# Designing a minibinder against a GNAT family acetyltransferase

The site on this GNAT family N-acetyltransferase from Streptosporangiales mixes charge with grease. An acid-rich helix also exposes hydrophobic side chains, and the neighbouring strands and loops offer nonpolar patches among further charges. A binder has to cover the nonpolar surface while finding partners for the polar groups around it.

All structures here are models, and every statement about binding is a prediction drawn from the modelled interface, not a measurement.

Target sequence: METVQTARLVLSRVMPEDLDAVHEIHSDPRTSVYHPSGPVTDLESSRAMLDLWLADWDERGLGYWAARLPGDPHVLGFGGLRHAVVDGAEVLNLYYRFRPSAWGHGYAVELARAALRVGKGLGTVVAVIRDVNLPSHRVAERAGMRKDRTIPYGGVPSDVYVA

Starting binder, 73 residues: EETAEEIIDEVMAEIIGDPNTVPEDPDDAFLKFRSVYKRKFGAKAANTEAFRRLQRRFFRRWRRWLLRFGRRR

Predicted structure:
Amino acid sequence: METVQTARLVLSRVMPEDLDAVHEIHSDPRTSVYHPSGPVTDLESSRAMLDLWLADWDERGLGYWAARLPGDPHVLGFGGLRHAVVDGAEVLNLYYRFRPSAWGHGYAVELARAALRVGKGLGTVVAVIRDVNLPSHRVAERAGMRKDRTIPYGGVPSDVYVA
Amino acid sequence: EETAEEIIDEVMAEIIGDPNTVPEDPDDAFLKFRSVYKRKFGAKAANTEAFRRLQRRFFRRWRRWLLRFGRRR
Repeated sequence: METVQTARLVLSRVMPEDLDAVHEIHSDPRTSVYHPSGPVTDLESSRAMLDLWLADWDERGLGYWAARLPGDPHVLGFGGLRHAVVDGAEVLNLYYRFRPSAWGHGYAVELARAALRVGKGLGTVVAVIRDVNLPSHRVAERAGMRKDRTIPYGGVPSDVYVA
Repeated sequence: EETAEEIIDEVMAEIIGDPNTVPEDPDDAFLKFRSVYKRKFGAKAANTEAFRRLQRRFFRRWRRWLLRFGRRR
């Protein structure tokens, strides 16, 4: 679970050393177009966010991966499953966010499929995607998820996808 | 002087004070908690390991709150 190989990716549990990559990806306005909070504005915010991702692994044995090509230390993106509460129920929430330079290669779909395999039998896997975030809807659909319902998630209309 | 639990209670009360704006997404909740904390205690206080430990405790309480009260009402 901590390391998963796909056809083209090595997915490894996030580590403290991933901070610069976390910050580069999450502070880039292009990766936050559909997030009302906008990009992360400073390194210490990224450090605090990464600390929560590390806590997921330490406390629950499941969390986000850093995605790389085999033999390449360059992080392409982050994603995976996280224990969360959606619509009043405990779920495994699917997340994926990749560098702009990595878009257009199907890496998010590949990561999503791996996460669905890992999560099978562990709990209810969902993805919660804001209505306007069309690229993320396409990723969920191509990974084999099905739209189940629409909810006001934090007051923002969002579709809940299920595995 | 002020305990971690008292700080979490104070920040939690501010966040849930308008249920229409209560974040459900963990990353939005994190950003909201950190934003409120910075306003109350300053940016320097929010850049410490003590803050990072406190946010883990906040996040656990936030998940419990969502299970009990965070449904669509």

Each variant is built on and compared with the reference, the best design up to that point. Replacements are always in the binder, and the target's residues are marked as such.

## The main contact surfaces

The variant with D25I and L67M ranks worse than the starting design, which remains the reference. Loop residue 25 still rests on target Y153, and residue 67, in helix 4, still lies against target V85, A89 and E90. With the partners unchanged, the contacts do not explain the drop.

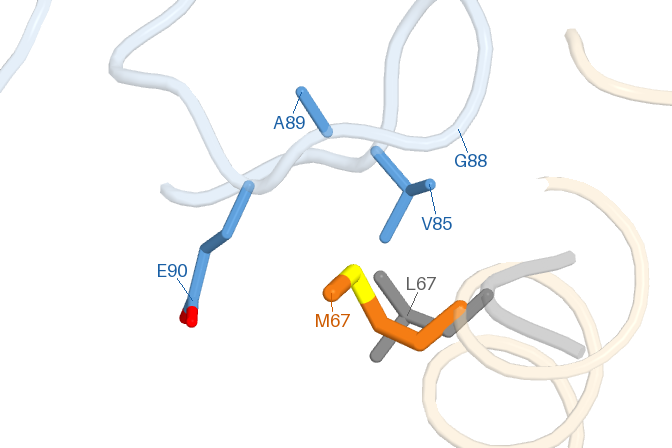
L67M beside target V85, G88, A89 and E90, with the old side chain in gray, the new one in orange and the target's residues in blue. Here and below, any dashes link polar atoms that lie close in one sampled model; only those that persist from model to model count as bonds in the text.

With N20S and F30V, predicted binding is greatly improved, and both are carried forward. Loop residue 20 only skims the target before and after. In helix 2, F30 lies across target A48, M49 and L52, whereas valine keeps A48 and L52 alone. Nearby, binder D27 gains a hydrogen bond and close contact with target W53. The smaller side chain may let the helix seat better, though its effect is not separated from that of N20S.

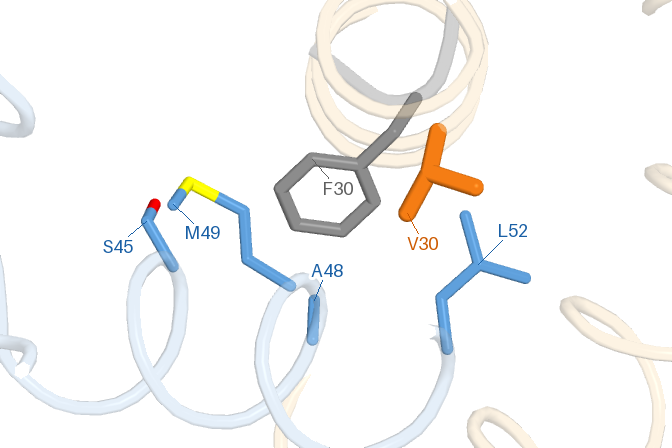
F30V with target S45, A48, M49 and L52.

D27G together with R60Q is less likely to bind, by the model. Glycine gives up all that D27 provides: contact with target M49 and W53, the hydrogen bond to W53 and a salt bridge to target R82. In helix 4, glutamine cannot keep the salt bridge from binder R60 to target E59. Either loss could account for the result.

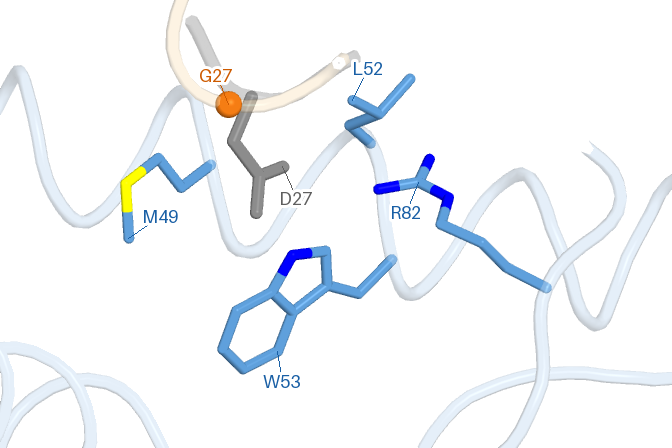
D27G with target M49, L52, W53 and R82.

## Helix 4 and the flanking loops

G70Y and R71K, in the C-terminal loop, leave predicted binding essentially unchanged, so the reference stays. Tyrosine reaches target V85, D87 and G88, where glycine hardly makes contact, but lysine loses the arginine's hold on G88. Hydrogen bonds to target Y153 and S37 also disappear, so gains and losses may cancel.

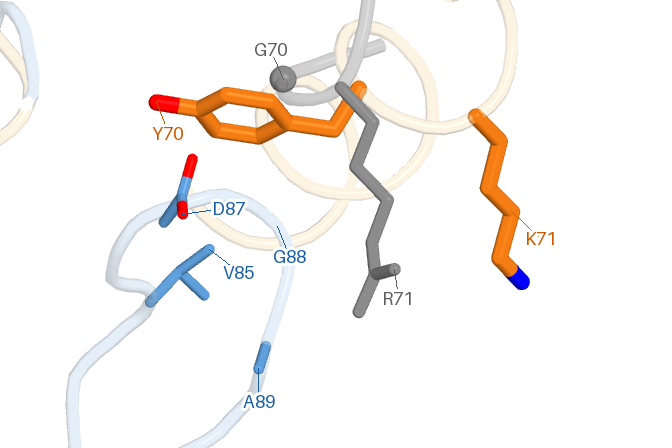
G70Y and R71K with target V85, D87, G88 and A89.

The pair F59N and L67I is predicted to bind better and joins the reference. Both helix 4 positions keep their partners: target L52 for residue 59, and target V85 and E90 for residue 67. Binder Q55 gains a hydrogen bond to target D51, although the bonds to target Y153 and S37 are lost here too. A small polar residue may suit the acidic surroundings of L52 better than phenylalanine, but neither replacement is tested alone.

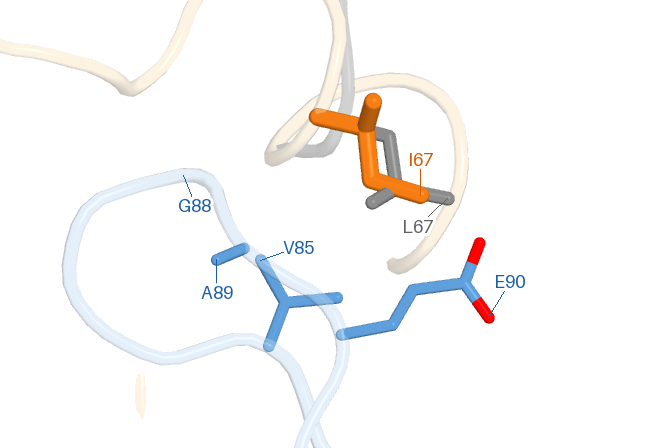
L67I with target V85, G88, A89 and E90.

Combining D25G with R71L ranks far worse. Glycine retains only a trace of the contact with target Y153, and leucine leaves target G88. Binder E24 also loses its hydrogen bond to the backbone of target G154. Glycine's flexibility may loosen this loop, and new salt bridges to target D42 and E44 do not make up the difference.

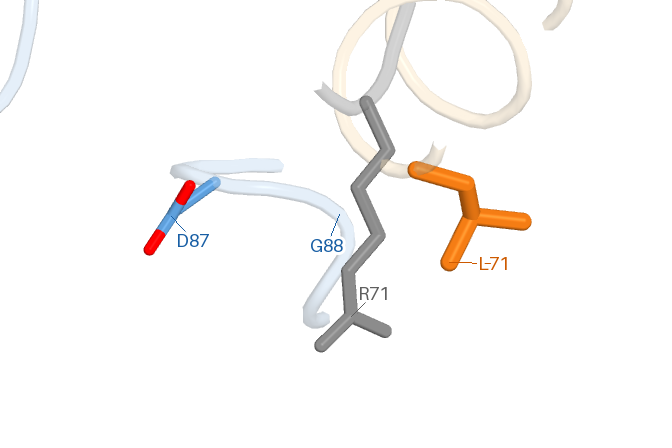
R71L with target D87 and G88.

## The target helix and the patch around target Y153

For R34L with Q55A, predicted binding is about the same, and neither is kept. R34, in helix 2, forms a salt bridge with target D42 and a hydrogen bond with target S45; leucine simply leans on target E44 and S45. Alanine drops the hydrogen bonds from Q55 to target D51 and the backbone of target A48. These polar bonds appear dispensable here, perhaps because they only just repay the cost of shedding water.

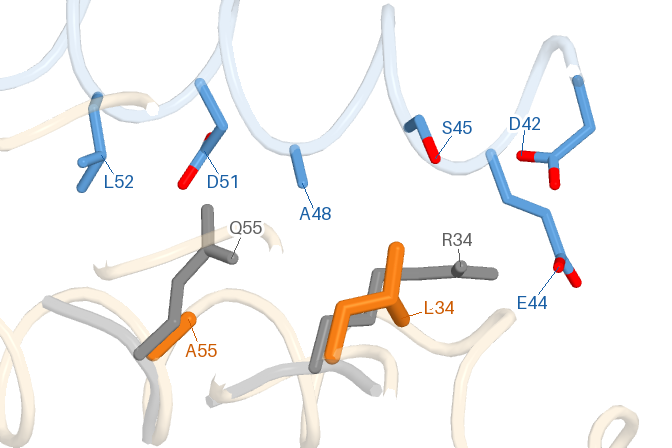
R34L and Q55A with target D42, E44, S45, A48, D51 and L52.

E24W with R71D reduces predicted binding. Tryptophan stays against target Y153 but lacks the glutamate's hydrogen bond to the backbone of target G154. Aspartate only grazes target D87 and G88, bringing one acid near another. Binder Q55 also slips off target A48, so the cause is hard to place.

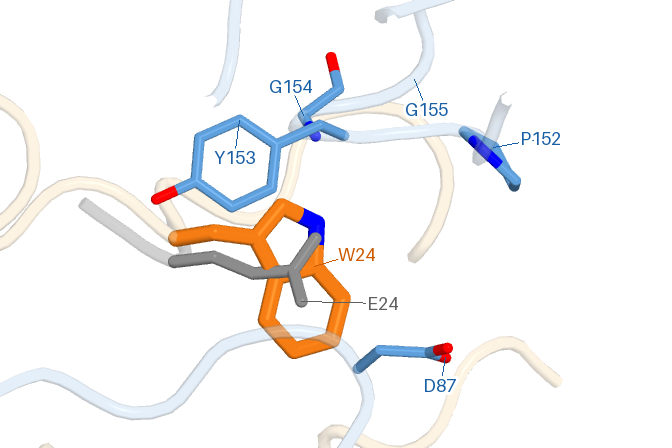
E24W with target D87, P152, Y153 and G154.

## Facing the target strands

A variant carrying E24K and R63N is predicted to bind worse. Lysine remains on target Y153, with a backbone hydrogen bond to it in place of the bond to target G154. In helix 4, R63 lies along target H83 and V85 and forms a salt bridge with target E90, whereas the shorter asparagine reaches only V85. Binder D25 and P26 also lose contact with target Y153 and R82, respectively.

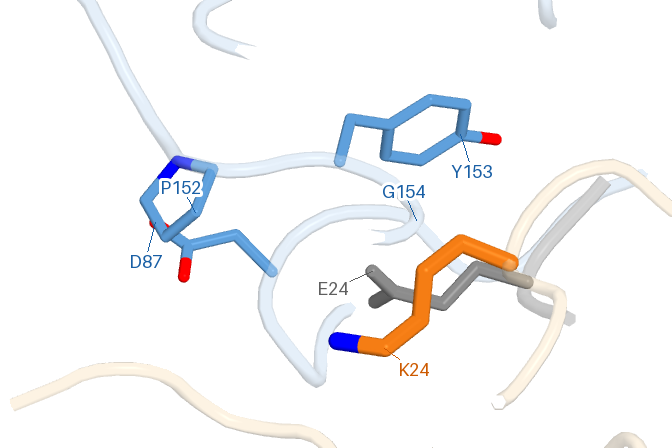
E24K with target D87, P152, Y153 and G154.

R63M plus R71E ranks about level with the reference, which is retained. Methionine forfeits the salt bridge but covers target H83, A84, V85 and E90, and removes a positive charge from beside target R60. Glutamate at 71 has no lasting partner. This suggests that a long nonpolar chain can stand in at 63, and that the contact between binder R71 and target G88 matters little.

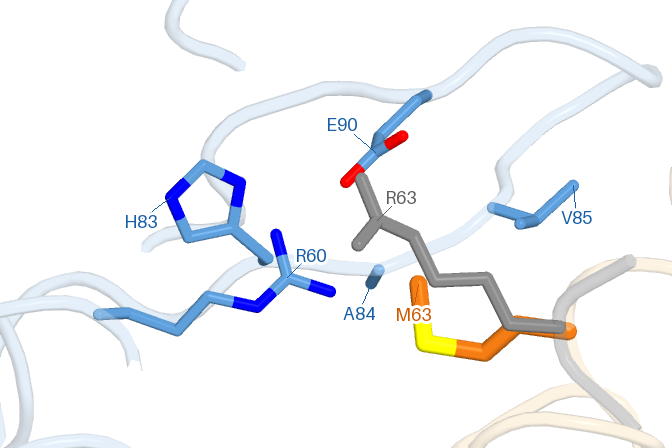
R63M with target R60, H83, A84, V85 and E90.

## Along the acidic helix

With R34I and F69W, the binder is less likely to bind, by the model. Isoleucine touches target E44 but loses the arginine's bonds to target D42 and S45, while residue 69 stays out of the interface in either form. Binder L31 also leaves target M49, and binder R52 leaves target R47 and D51. Since leucine is tolerated at 34, isoleucine's branching near the backbone is a likelier problem than lost charge, though F69W may contribute.

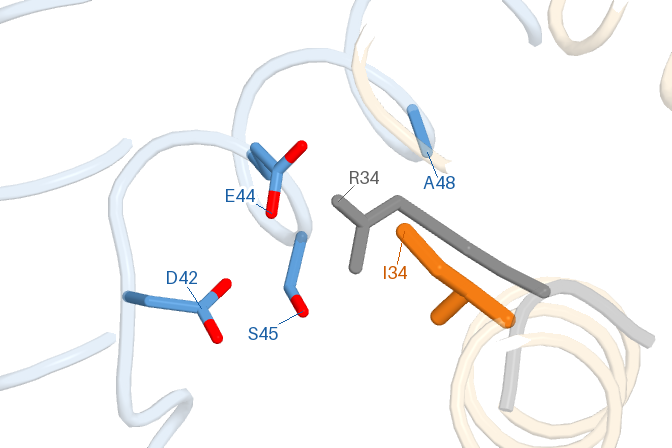
R34I with target D42, E44, S45 and A48.

Predicted binding is reduced by Q55T with L66M. Threonine loses the glutamine's bonds to target A48 and D51, and methionine meets target V85 just as leucine does. Alanine loses the same bonds at 55 without an overall penalty, so the cause may lie elsewhere: in threonine's poor fit to helices, in L66M, or in the lost salt bridge from binder R56 to target D51.

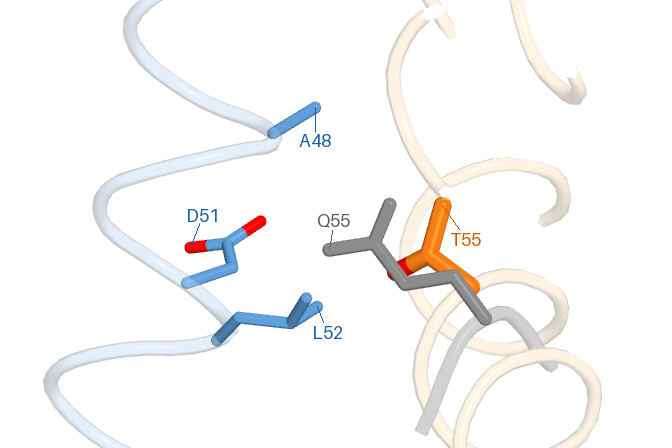
Q55T with target A48, D51 and L52.

V30Q combined with N59L is predicted to bind far worse. Both positions still touch target L52, and glutamine also reaches target A48, but binder L31 loses target M49 and binder Q55 loses its bond to the A48 backbone. A longer, polar side chain at 30 may be poorly suited to this nonpolar patch. The result also fits a preference for asparagine over hydrophobic residues at 59, without isolating it.

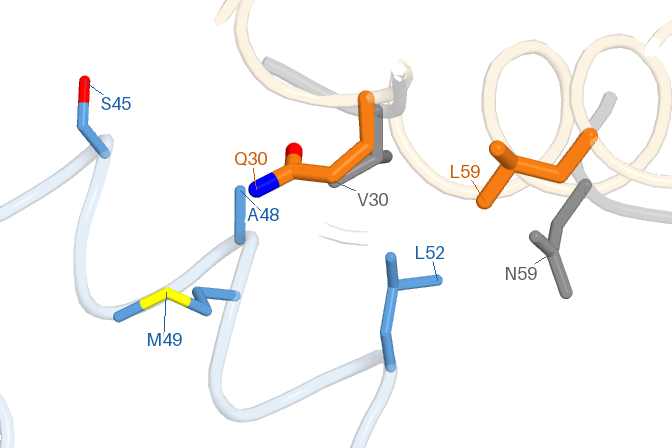
V30Q and N59L with target S45, A48, M49 and L52.

## The strand and loop edge

E24K paired with R63K leaves predicted binding roughly unchanged and is not adopted. K24 stays on target Y153 without the bond to target G154. K63 gives up the salt bridge to target E90 but keeps target V85 and hydrogen-bonds to the backbone of target H83. Because this variant differs from the E24K and R63N one only at 63, that earlier decline points to asparagine, probably for its shorter reach.

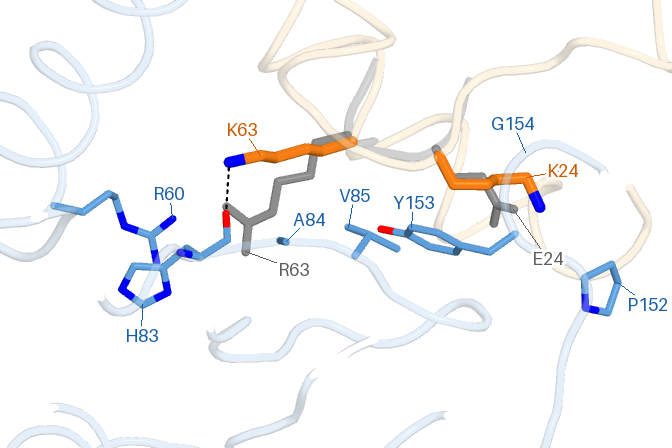
R63K and E24K with target R60, H83, A84, V85, P152, Y153 and G154.

## The target-facing sides of helices 2 and 4

R34I with I67A greatly reduces predicted binding. Isoleucine at 34 again keeps only target E44, and alanine at 67 is too short to do more than brush target V85 and E90. The fall is steeper than for R34I with F69W, which suggests that hydrophobic bulk at 67 matters.

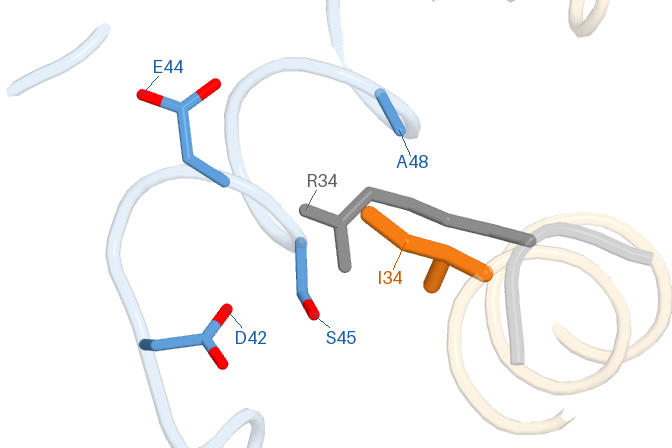
R34I with target D42, E44, S45 and A48.

The D27E and R52H variant ranks worse. Glutamate keeps the charge and the hydrogen bond to target W53, yet loses the salt bridge to target R82, so length seems to count at 27. In helix 4, histidine trades the arginine's contact with target D51 for a hydrogen bond to target E44 and contact with target A48. Binder Q55 loses its hydrogen bonds as well, and the blame cannot be divided.

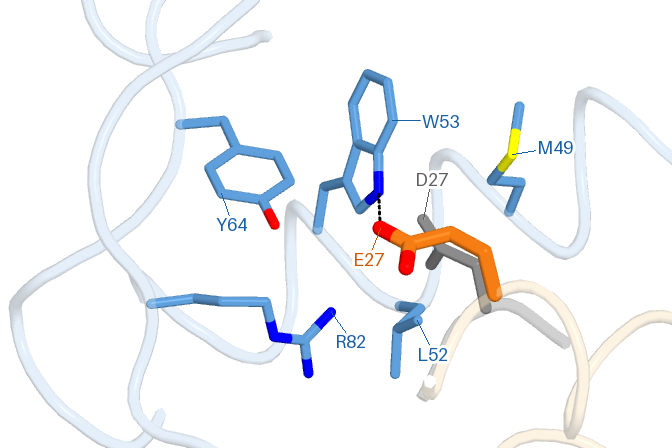
D27E with target M49, L52, W53, Y64 and R82.

R34F alongside R56K is predicted to bind worse. Phenylalanine spreads over target E44, S45 and A48 without the arginine's polar bonds. R56, in helix 4, forms salt bridges with target D51 and D58, bonds to the D51 backbone and rests on target A55, while lysine merely grazes target E59. Arginine's broad guanidinium group may link these acids in a way that lysine cannot.

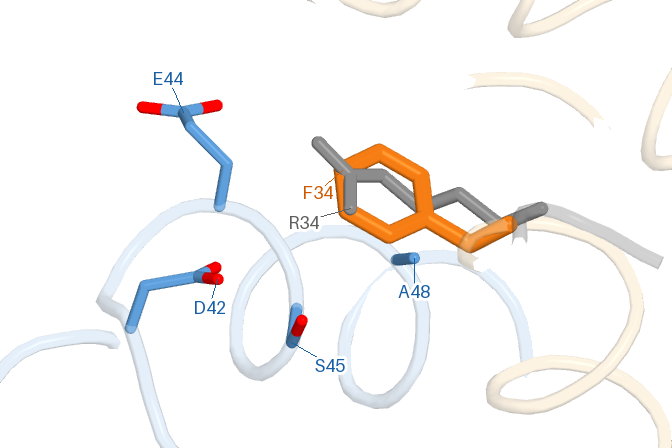
R34F with target D42, E44, S45 and A48.

D27Q and R56Y together make binding less likely, by the model. Neutral glutamine holds on to target W53 but loses target M49 and the salt bridge to target R82. Tyrosine keeps target A55 and hydrogen-bonds to target E59, but abandons target D51 and D58. Both replacements remove charge pairing, a plausible reason for the decline.

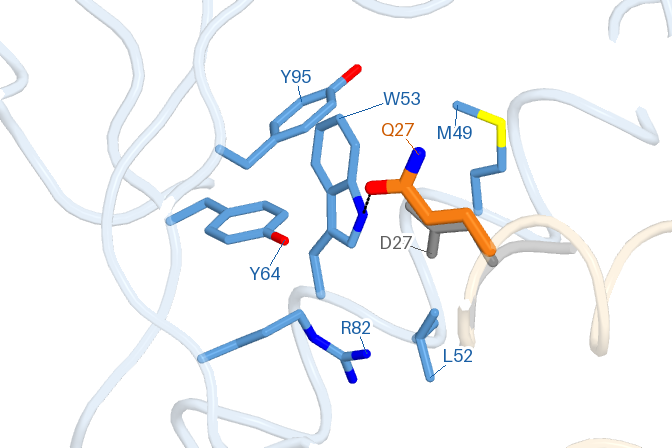
D27Q with target M49, L52, W53, Y64, R82 and Y95.

## The resulting interface

The best design overall carries N20S, F30V, F59N and L67I. It is predicted to bind far better than the starting binder, and its interface is modelled with confidence.

Final sequence: EETAEEIIDEVMAEIIGDPSTVPEDPDDAVLKFRSVYKRKFGAKAANTEAFRRLQRRFNRRWRRWLIRFGRRR

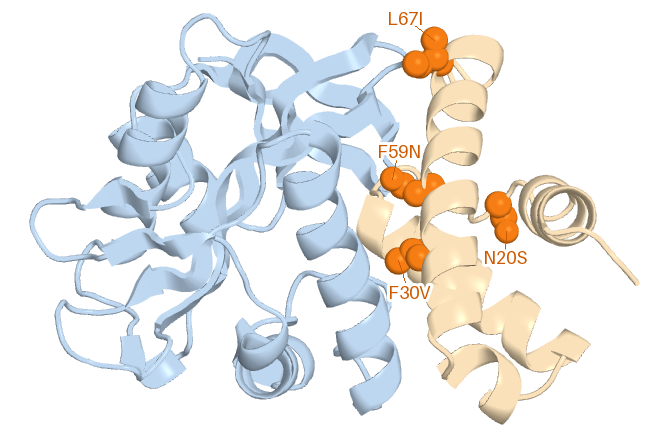
The whole final complex, with the target in pale blue, the binder in pale orange and the side chains that differ from the start as orange spheres.

## What the predictions favor

Replacements came in pairs, so these preferences are inferences. Around target L52, the predictions favor a compact hydrophobic residue such as valine at binder position 30 and a small polar one such as asparagine at 59. Against target V85, they favor isoleucine at 67 and a long side chain at 63, whether arginine, lysine or methionine.

The charged positions most worth keeping are binder D27, which engages target W53 and R82, and binder R56, which spans target D51 and D58. Every variant that changes either ranks worse, as do those changing binder D25 beside target Y153. There is more latitude at binder positions 24, 34, 55 and 71, where some variants lose contacts without a predicted cost.

The predictions argue against glycine at 25 or 27, glutamine at 30 paired with leucine at 59, isoleucine at 34, and short side chains at 63 or 67. Added aromatic bulk improves predicted binding in none of the variants.